Researcher: A lone tryptophan stands out in this largely hydrophobic site on the SXP/RAL-2 family protein Ani s 5-like cation-binding domain-containing protein from Strongyloidea.

The target sequence is: MIKMFRGYSLLFQLNITEKGELVSFLSDWYNGRIKKPENKAEIVELIKEKLPTVYEKIDNLNTTFYGKFLQLKPETQELLRSWRDKAVSLEGETPAESAAKRLQFLRDVALSVQTMNNETKEDIRSQFPTAVNLTEGFGFTVLTTMAMIVQKIMESFRAIGTTIATPQDCAVPLD

The starting minibinder, 71 residues long, is: DDDDEDGETYLGIFFFDNDDDGSGLLIFLIATKLKKGLRVNVFIVYDDPNGKQTFIPKTDTFSNAQRAEIQ

This is the structural model for those sequences.
């Protein structure tokens, strides 16, 4: 019942140091210097090694979330629980369809945060300021654009079959 | 200068796993604010080890956000 928040749209605005880590990681990956992870534990170790400040942001979020959630007003807690319940109930006939439904729901939640009444929004912002700020302005554009792109990938995934991805087809422009 | 990269940079991490057999897909998206749009680069870090539903996004997926600038 926790898939909605595990490995979903984790969005981070990067500072200069974190951007440097990201550029270095992409360079290493593109040039074949990174062993492809084979399981979740190897993914975690890869992120710890190559993106340590991003890892710290993820780890801090995971360890503090419940405590912050409990500080919300009861009405706000009820809203967030209803979102969790809806996310858990979303299933398609294939894994790709399930992912597409959950990505669409993520977009719906982001829009709801953007348009909700100020009292509820400020309650959430008091505990999760980065999350609310990222649903407003340019951060909202980034979140919705990324969700749309991943949705198109998942749709194309069904059409392509077993073709294995290579780093060159996902090349990052060099700056 | 064509870089236009004094704007904000965002990292999106999307993970999808199949509870039944442990297969999964991990996607990194890197979005960079440009003066007239958004550059999004897609990078697949983890996919099904048996290769059975693995794919590379098409190049036009990288430019979808930037296409909103073309009128």
């Amino acid at each position: 019942m926790i898939k909605m928040f595990r490995g979903y749209s984790l969005l981070f605005q990067l500072n200069i140091t974190e951007k440097g880590e990201l550029v270095s990681f992409l360079s290493d990956w593109y040039n074949g210097r990174i062993k492809k992870p084979e399981n979740k534990a190897e993914i975690v170790e890869l992120i710890k090694e190559k993106l340590p400040t991003v890892y710290e942001k993820i780890d801090n979020l995971n360890t503090t979330f419940y405590g912050k959630f409990l500080q919300l007003k009861p009405e706000t807690q009820e809203l967030l629980r209803s979102w969790r319940d809806k996310a858990v109930s979303l299933e398609g006939e294939t894994p790709a369809e399930s992912a597409a439904k959950r990505l669409q729901f993520l977009r719906d939640v982001a829009l709801s945060v953007q348009t909700m009444n100020n009292e509820t929004k400020e309650d959430i912002r008091s505990q999760f300021p980065t999350a609310v700020n990222l649903t407003e302005g340019f951060g909202f554009t980034v979140l919705t654009t990324m969700a749309m792109i991943v949705q198109k990938i998942m749709e194309s995934f069904r059409a392509i079959g077993t073709t294995i991805a290579t780093p060159q087809d996902c090349a990052v422009p060099l700056d | 200068d064509d870089d236009d990269e004094d704007g904000e940079t965002y990292l999106g991490i999307f993970f999808f796993d199949n509870d039944d057999d442990g297969s999964g897909l991990l996607i990194f998206l890197i979005a960079t604010k440009l003066k007239k749009g958004l550059r999004v680069n897609v990078f697949i870090v983890y996919d099904d080890p048996n290769g059975k539903q693995t794919f590379i996004p098409k190049t036009d997926t990288f430019s979808n956000a930037q296409r909103a600038e073309i009128q």

Modeller: Every structure and effect here is computed rather than measured, resting on how a prediction model rates the interface. Changed residues are the binder's, and the partners they touch are the target's. Each round is compared with the parent, the best design so far.

Researcher: What does L11I do?

Modeller: Binder Leu11, in the first strand, pairs its backbone with Phe12 and touches Leu14 and Val54. The modelled interface deteriorates. No reliable placement emerges for the variant; perhaps branching near the backbone fits poorly here.

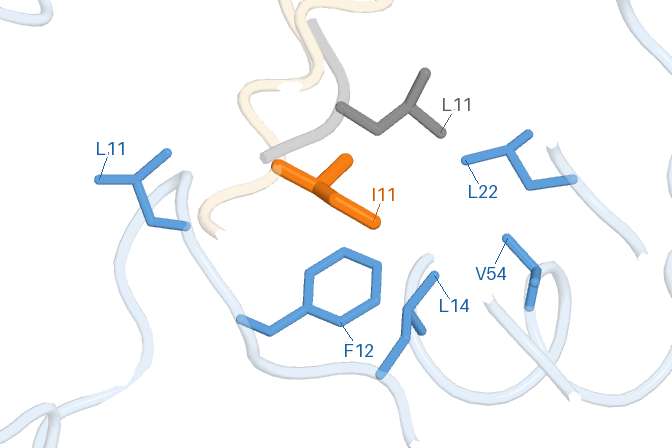
L11I is shown near target Phe12, Leu14 and Val54, with the old side chain gray, the new one orange and target residues blue. Dashes in these pictures mark polar contacts in a single prediction; some don't hold up in repeat predictions, and the text doesn't count them.

Researcher: And D47Q?

Modeller: Asp47, in the third strand, has no lasting partner. The predicted gain is large, and this becomes the parent. Gln47 hydrogen-bonds to the Glu38 backbone as the binder shifts. A neutral amide probably suits this acidic neighbour better than a carboxylate does.

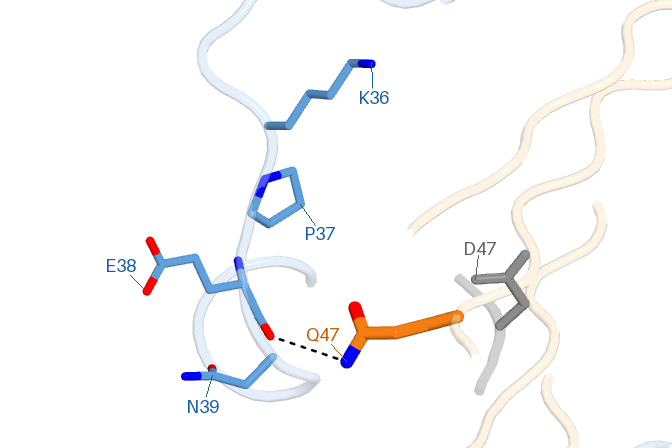
D47Q is shown beside target Lys36, Pro37, Glu38 and Asn39.

Researcher: What about Y46T, next door?

Modeller: Tyr46 rests against Phe157. The change is predicted to weaken binding. Thr46 keeps that contact and adds Ile164, but the binder moves and its Asp19 loses a salt bridge to Arg6. That wider rearrangement may be the cost.

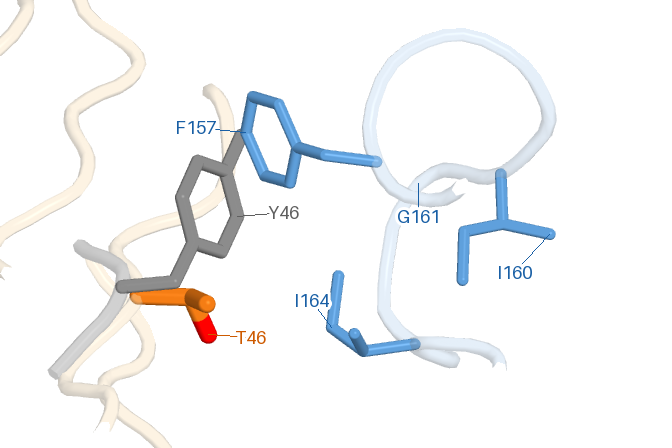
Y46T is shown with target Phe157, Ile160 and Ile164.

Researcher: How do Y10R, I13V and V42L fare together?

Modeller: In the first strand, Tyr10 touches Gln13, Leu134, Phe138 and Val142, and Ile13 pairs with the Leu10 backbone. Third-strand Val42 grazes Ile149, Ile153 and Leu174. The modelled interface deteriorates sharply, leaving no dependable pose. Placing arginine's charge in a hydrophobic patch is a plausible cause, though not isolated.

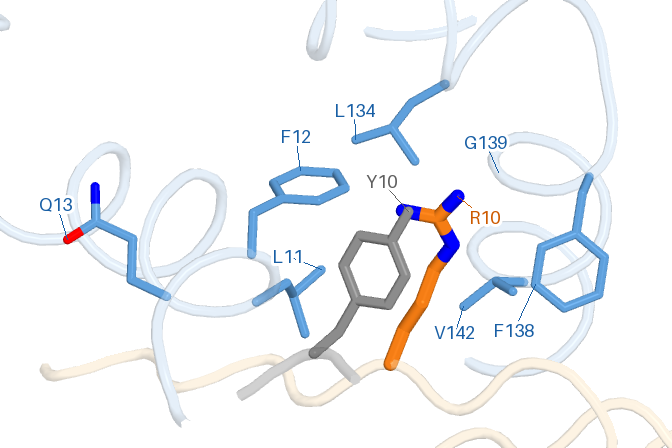
Y10R is shown among target Gln13, Leu134, Phe138 and Val142.

Researcher: What happens with L11F?

Modeller: Binder Leu11 pairs with Phe12 and now touches Leu14, Leu22 and Val54. This is a large predicted loss. Phe11 meets target Leu11, Leu22 and Leu51 in a shifted pose, and backbone bonds to Phe12 and Leu10 disappear. The ring seems hard to accommodate in this parent.

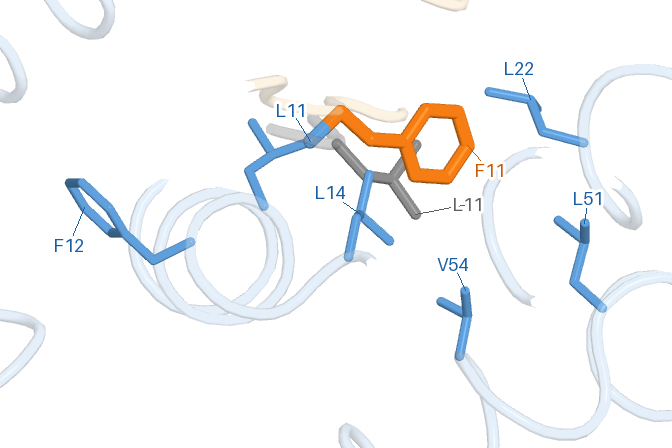
L11F is shown with target Leu11, Phe12, Leu22 and Leu51.

Researcher: And V45F with D60I and R67L?

Modeller: Third-strand Val45 touches Trp29, while Asp60 in the fourth strand and Arg67 in the helix lack stable partners. The modelled interface improves, so all three carry forward. In an adjusted pose, Phe45 reaches target Leu26 as well as Trp29, Leu67 meets Thr141, and Ile60 stays unengaged. Added hydrophobic packing probably helps, but no single change can take the credit.

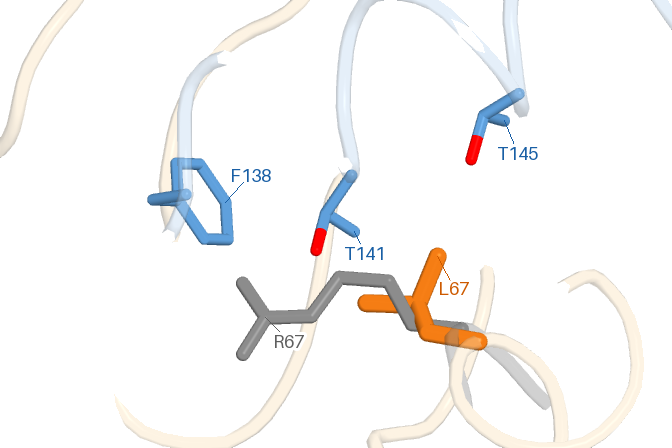
R67L is shown near target Phe138, Thr141 and Thr145.

Researcher: What follows from T9E, G12E and I56T?

Modeller: In the first strand, Thr9 pairs with Leu14 and touches Lys19, while Gly12 skims target Leu10, Leu11 and Met146. Fourth-strand Ile56 has no regular contact. The combination is predicted to be damaging. Glu12 forms a salt bridge with Arg6 and Thr56 meets Pro167, but the pose shifts and Glu9 lacks the backbone bond. Lost strand pairing may outweigh the additions.

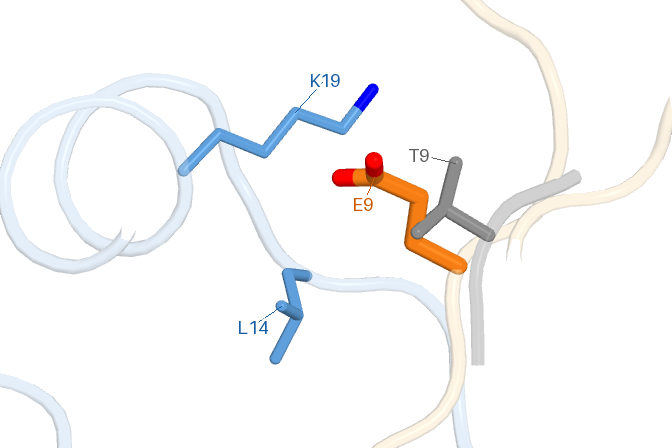
T9E is shown beside target Leu14 and Lys19.

Researcher: How about F28V?

Modeller: Phe28, in the second strand, leans on Leu22. The change is predicted to be tolerated, and the parent stays. Val28 makes no persistent contact, while binder Ile27 picks up Val150, so the ring appears dispensable here.

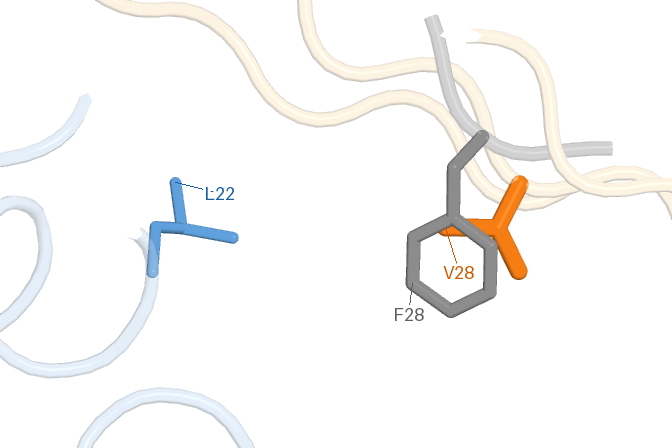
F28V is shown with target Leu22.

Researcher: What if L11F comes with L29M and Q71N?

Modeller: Binder Leu11 pairs with Phe12 and touches Leu14, second-strand Leu29 contacts Met146 and Ile149, and terminal Gln71 brushes Thr141 and Thr144. The round is a predicted loss. Yet Phe11 keeps its pairing this time and adds Val54, Met29 adds Val150, and Asn71 hydrogen-bonds to Thr144. The contacts do not explain the result.

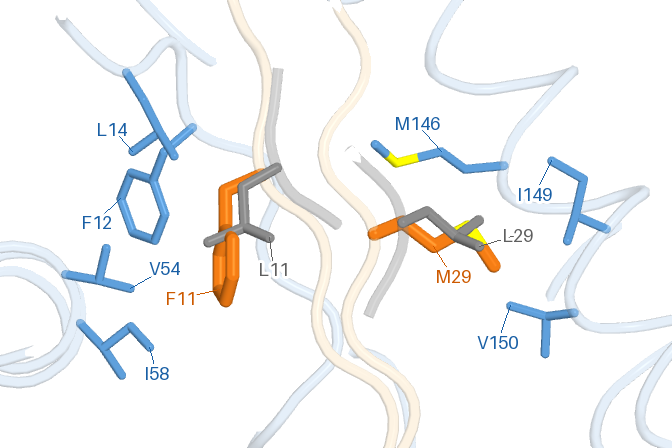
L11F and L29M are shown with target Phe12, Val54, Met146, Ile149 and Val150.

Researcher: And F16V?

Modeller: First-strand Phe16 lies against Ala99, Val150 and Met154. The modelled interface holds about level, and the parent is kept. Val16 retains only Met154, but binder Leu29 gains Val150 and Ile60 gains Ile149, which may compensate.

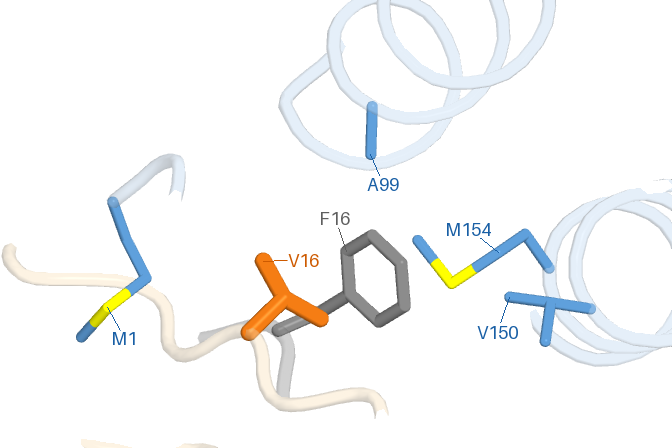
F16V is shown near target Ala99, Val150 and Met154.

Researcher: What do L38Q, F45V and T54I do?

Modeller: Third-strand Leu38 touches Phe138 and Thr145, Phe45 touches target Leu26 and Trp29, and fourth-strand Thr54 just reaches Pro167. Together they are predicted to weaken binding greatly. The binder's position becomes uncertain. A polar group at 38 and a smaller one at 45 could both erode hydrophobic packing, though their effects cannot be separated.

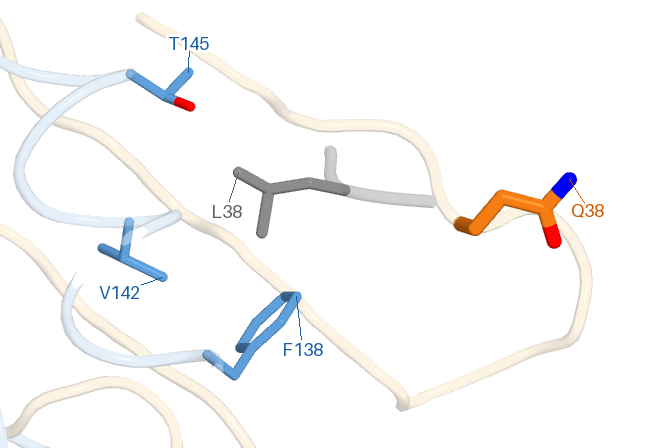
L38Q, laid onto the parent's pose, is shown with target Phe138, Val142 and Thr145.

Researcher: What about F15M, Y46I and F62N?

Modeller: First-strand Phe15 pairs with the Tyr8 backbone, Tyr46 touches Phe157, and fourth-strand Phe62 covers Thr145, Met148 and Ile149. The predicted loss is large. The binder shifts, Met15 loses the pairing, Ile46 moves to Ile164, and Asn62 only grazes Thr145. Loosening the hold on both a target strand and a helix probably accounts for it.

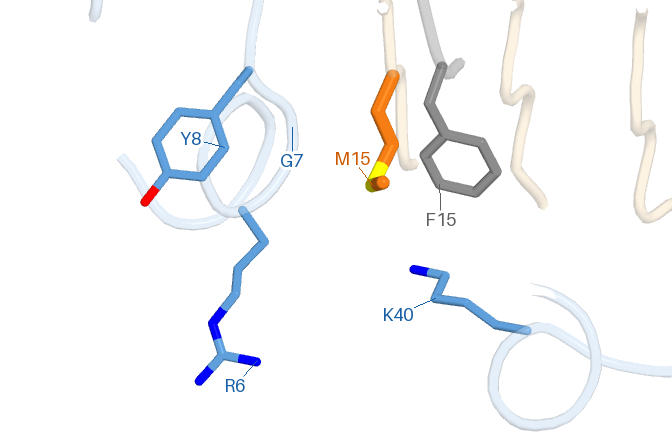
F15M is shown beside target Arg6, Gly7, Tyr8 and Lys40.

Researcher: How does T54Y fare?

Modeller: Thr54 is in faint contact with Pro167. Predicted binding is essentially unchanged, so the parent stands. Tyr54 settles against that proline, but the contact may be too peripheral to matter.

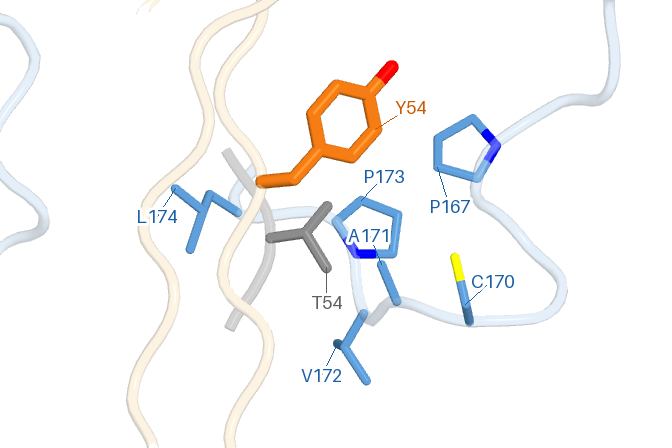
T54Y is shown near target Pro167, Cys170 and Pro173.

Researcher: And G24W?

Modeller: Gly24, in the second strand, has no consistent partner. The change is predicted to be advantageous and joins the parent. Trp24 lies against Ile43 and hydrogen-bonds to the Glu38 backbone, and binder Gln47 regains its own bond there. The indole likely fills vacant space while supplying a hydrogen-bond donor.

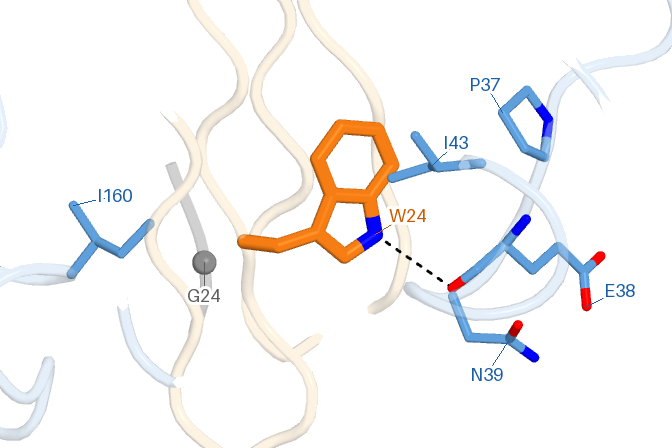
G24W is shown with target Pro37, Glu38, Asn39 and Ile43.

Researcher: What does Y46K do?

Modeller: Tyr46 still sits against Phe157. Lysine is predicted to be tolerated, though it is not carried forward. Lys46 touches Ile164 instead, and binder Phe28 gains Phe25. Its long, flexible chain may adapt better than threonine's short, branched one, although the parents differ.

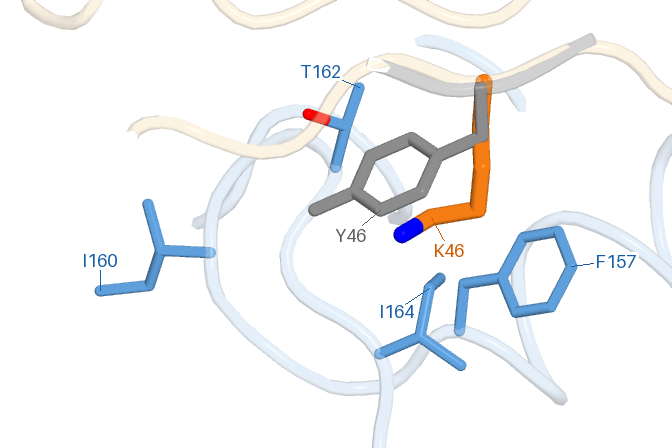
Y46K is shown near target Phe157, Ile160 and Ile164.

Researcher: And F15Y with L26V and F28V?

Modeller: Phe15 pairs with Tyr8 and also contacts Lys40 and Ile43. In the second strand, binder Leu26 touches Trp29, and Phe28 touches target Leu22 and Leu26. The modelled interface deteriorates. Tyr15 keeps only its backbone bond, both valines lose stable contact, and binder Trp24 and Gln47 lose their bonds to Glu38. F28V alone is neutral in an earlier parent, so the other changes or the accumulated loss of packing may be responsible.

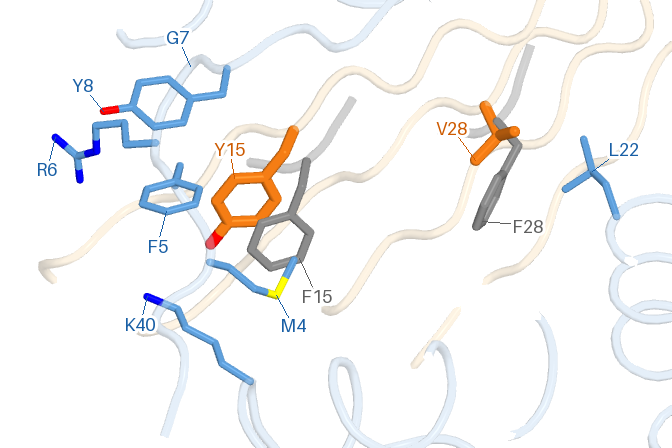
F15Y and F28V are shown with target Tyr8, Leu22 and Lys40.

Researcher: Which design comes out best overall?

Modeller: The one carrying G24W, V45F, D47Q, D60I and R67L. It is a large predicted gain over the start, and its interface is modelled with confidence.

Its sequence is: DDDDEDGETYLGIFFFDNDDDGSWLLIFLIATKLKKGLRVNVFIFYQDPNGKQTFIPKTITFSNAQLAEIQ

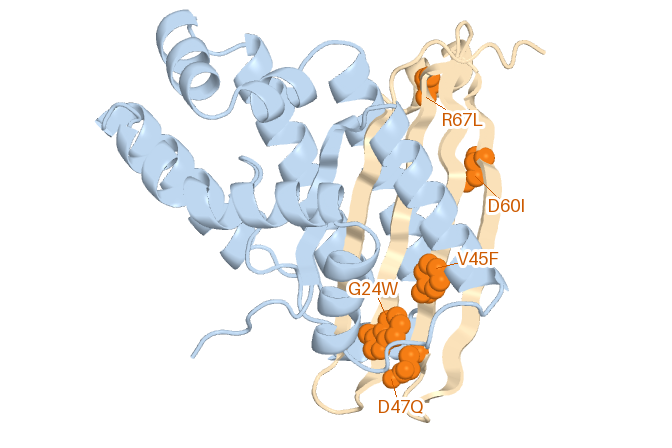
The whole final complex shows the target in pale blue, the binder in pale orange and side chains that differ from the start as orange spheres.

Researcher: So what does this target want from a binder?

Modeller: The predictions favor a first strand whose residues 9, 11, 13, 15 and 17 pair with the target backbone from Leu14 back to Arg6. Leucine suits binder position 11 better than isoleucine or phenylalanine. Against the target's helices they favor aromatic or hydrophobic side chains, namely binder Tyr10, Phe15, Leu38, Phe45, Phe62 and Leu67, although that evidence comes from combined changes. Single changes give the clearest support to tryptophan at 24 and glutamine at 47, both hydrogen-bonding to the target loop at Glu38.

Binder positions 16, 28 and 54 are more forgiving when changed singly, and 46 accepts lysine, though threonine is a predicted loss. The predictions argue against disturbing the strand pairing, putting charged or polar groups against the hydrophobic patches around target Phe138 and Ile149, and shrinking several packing side chains at once.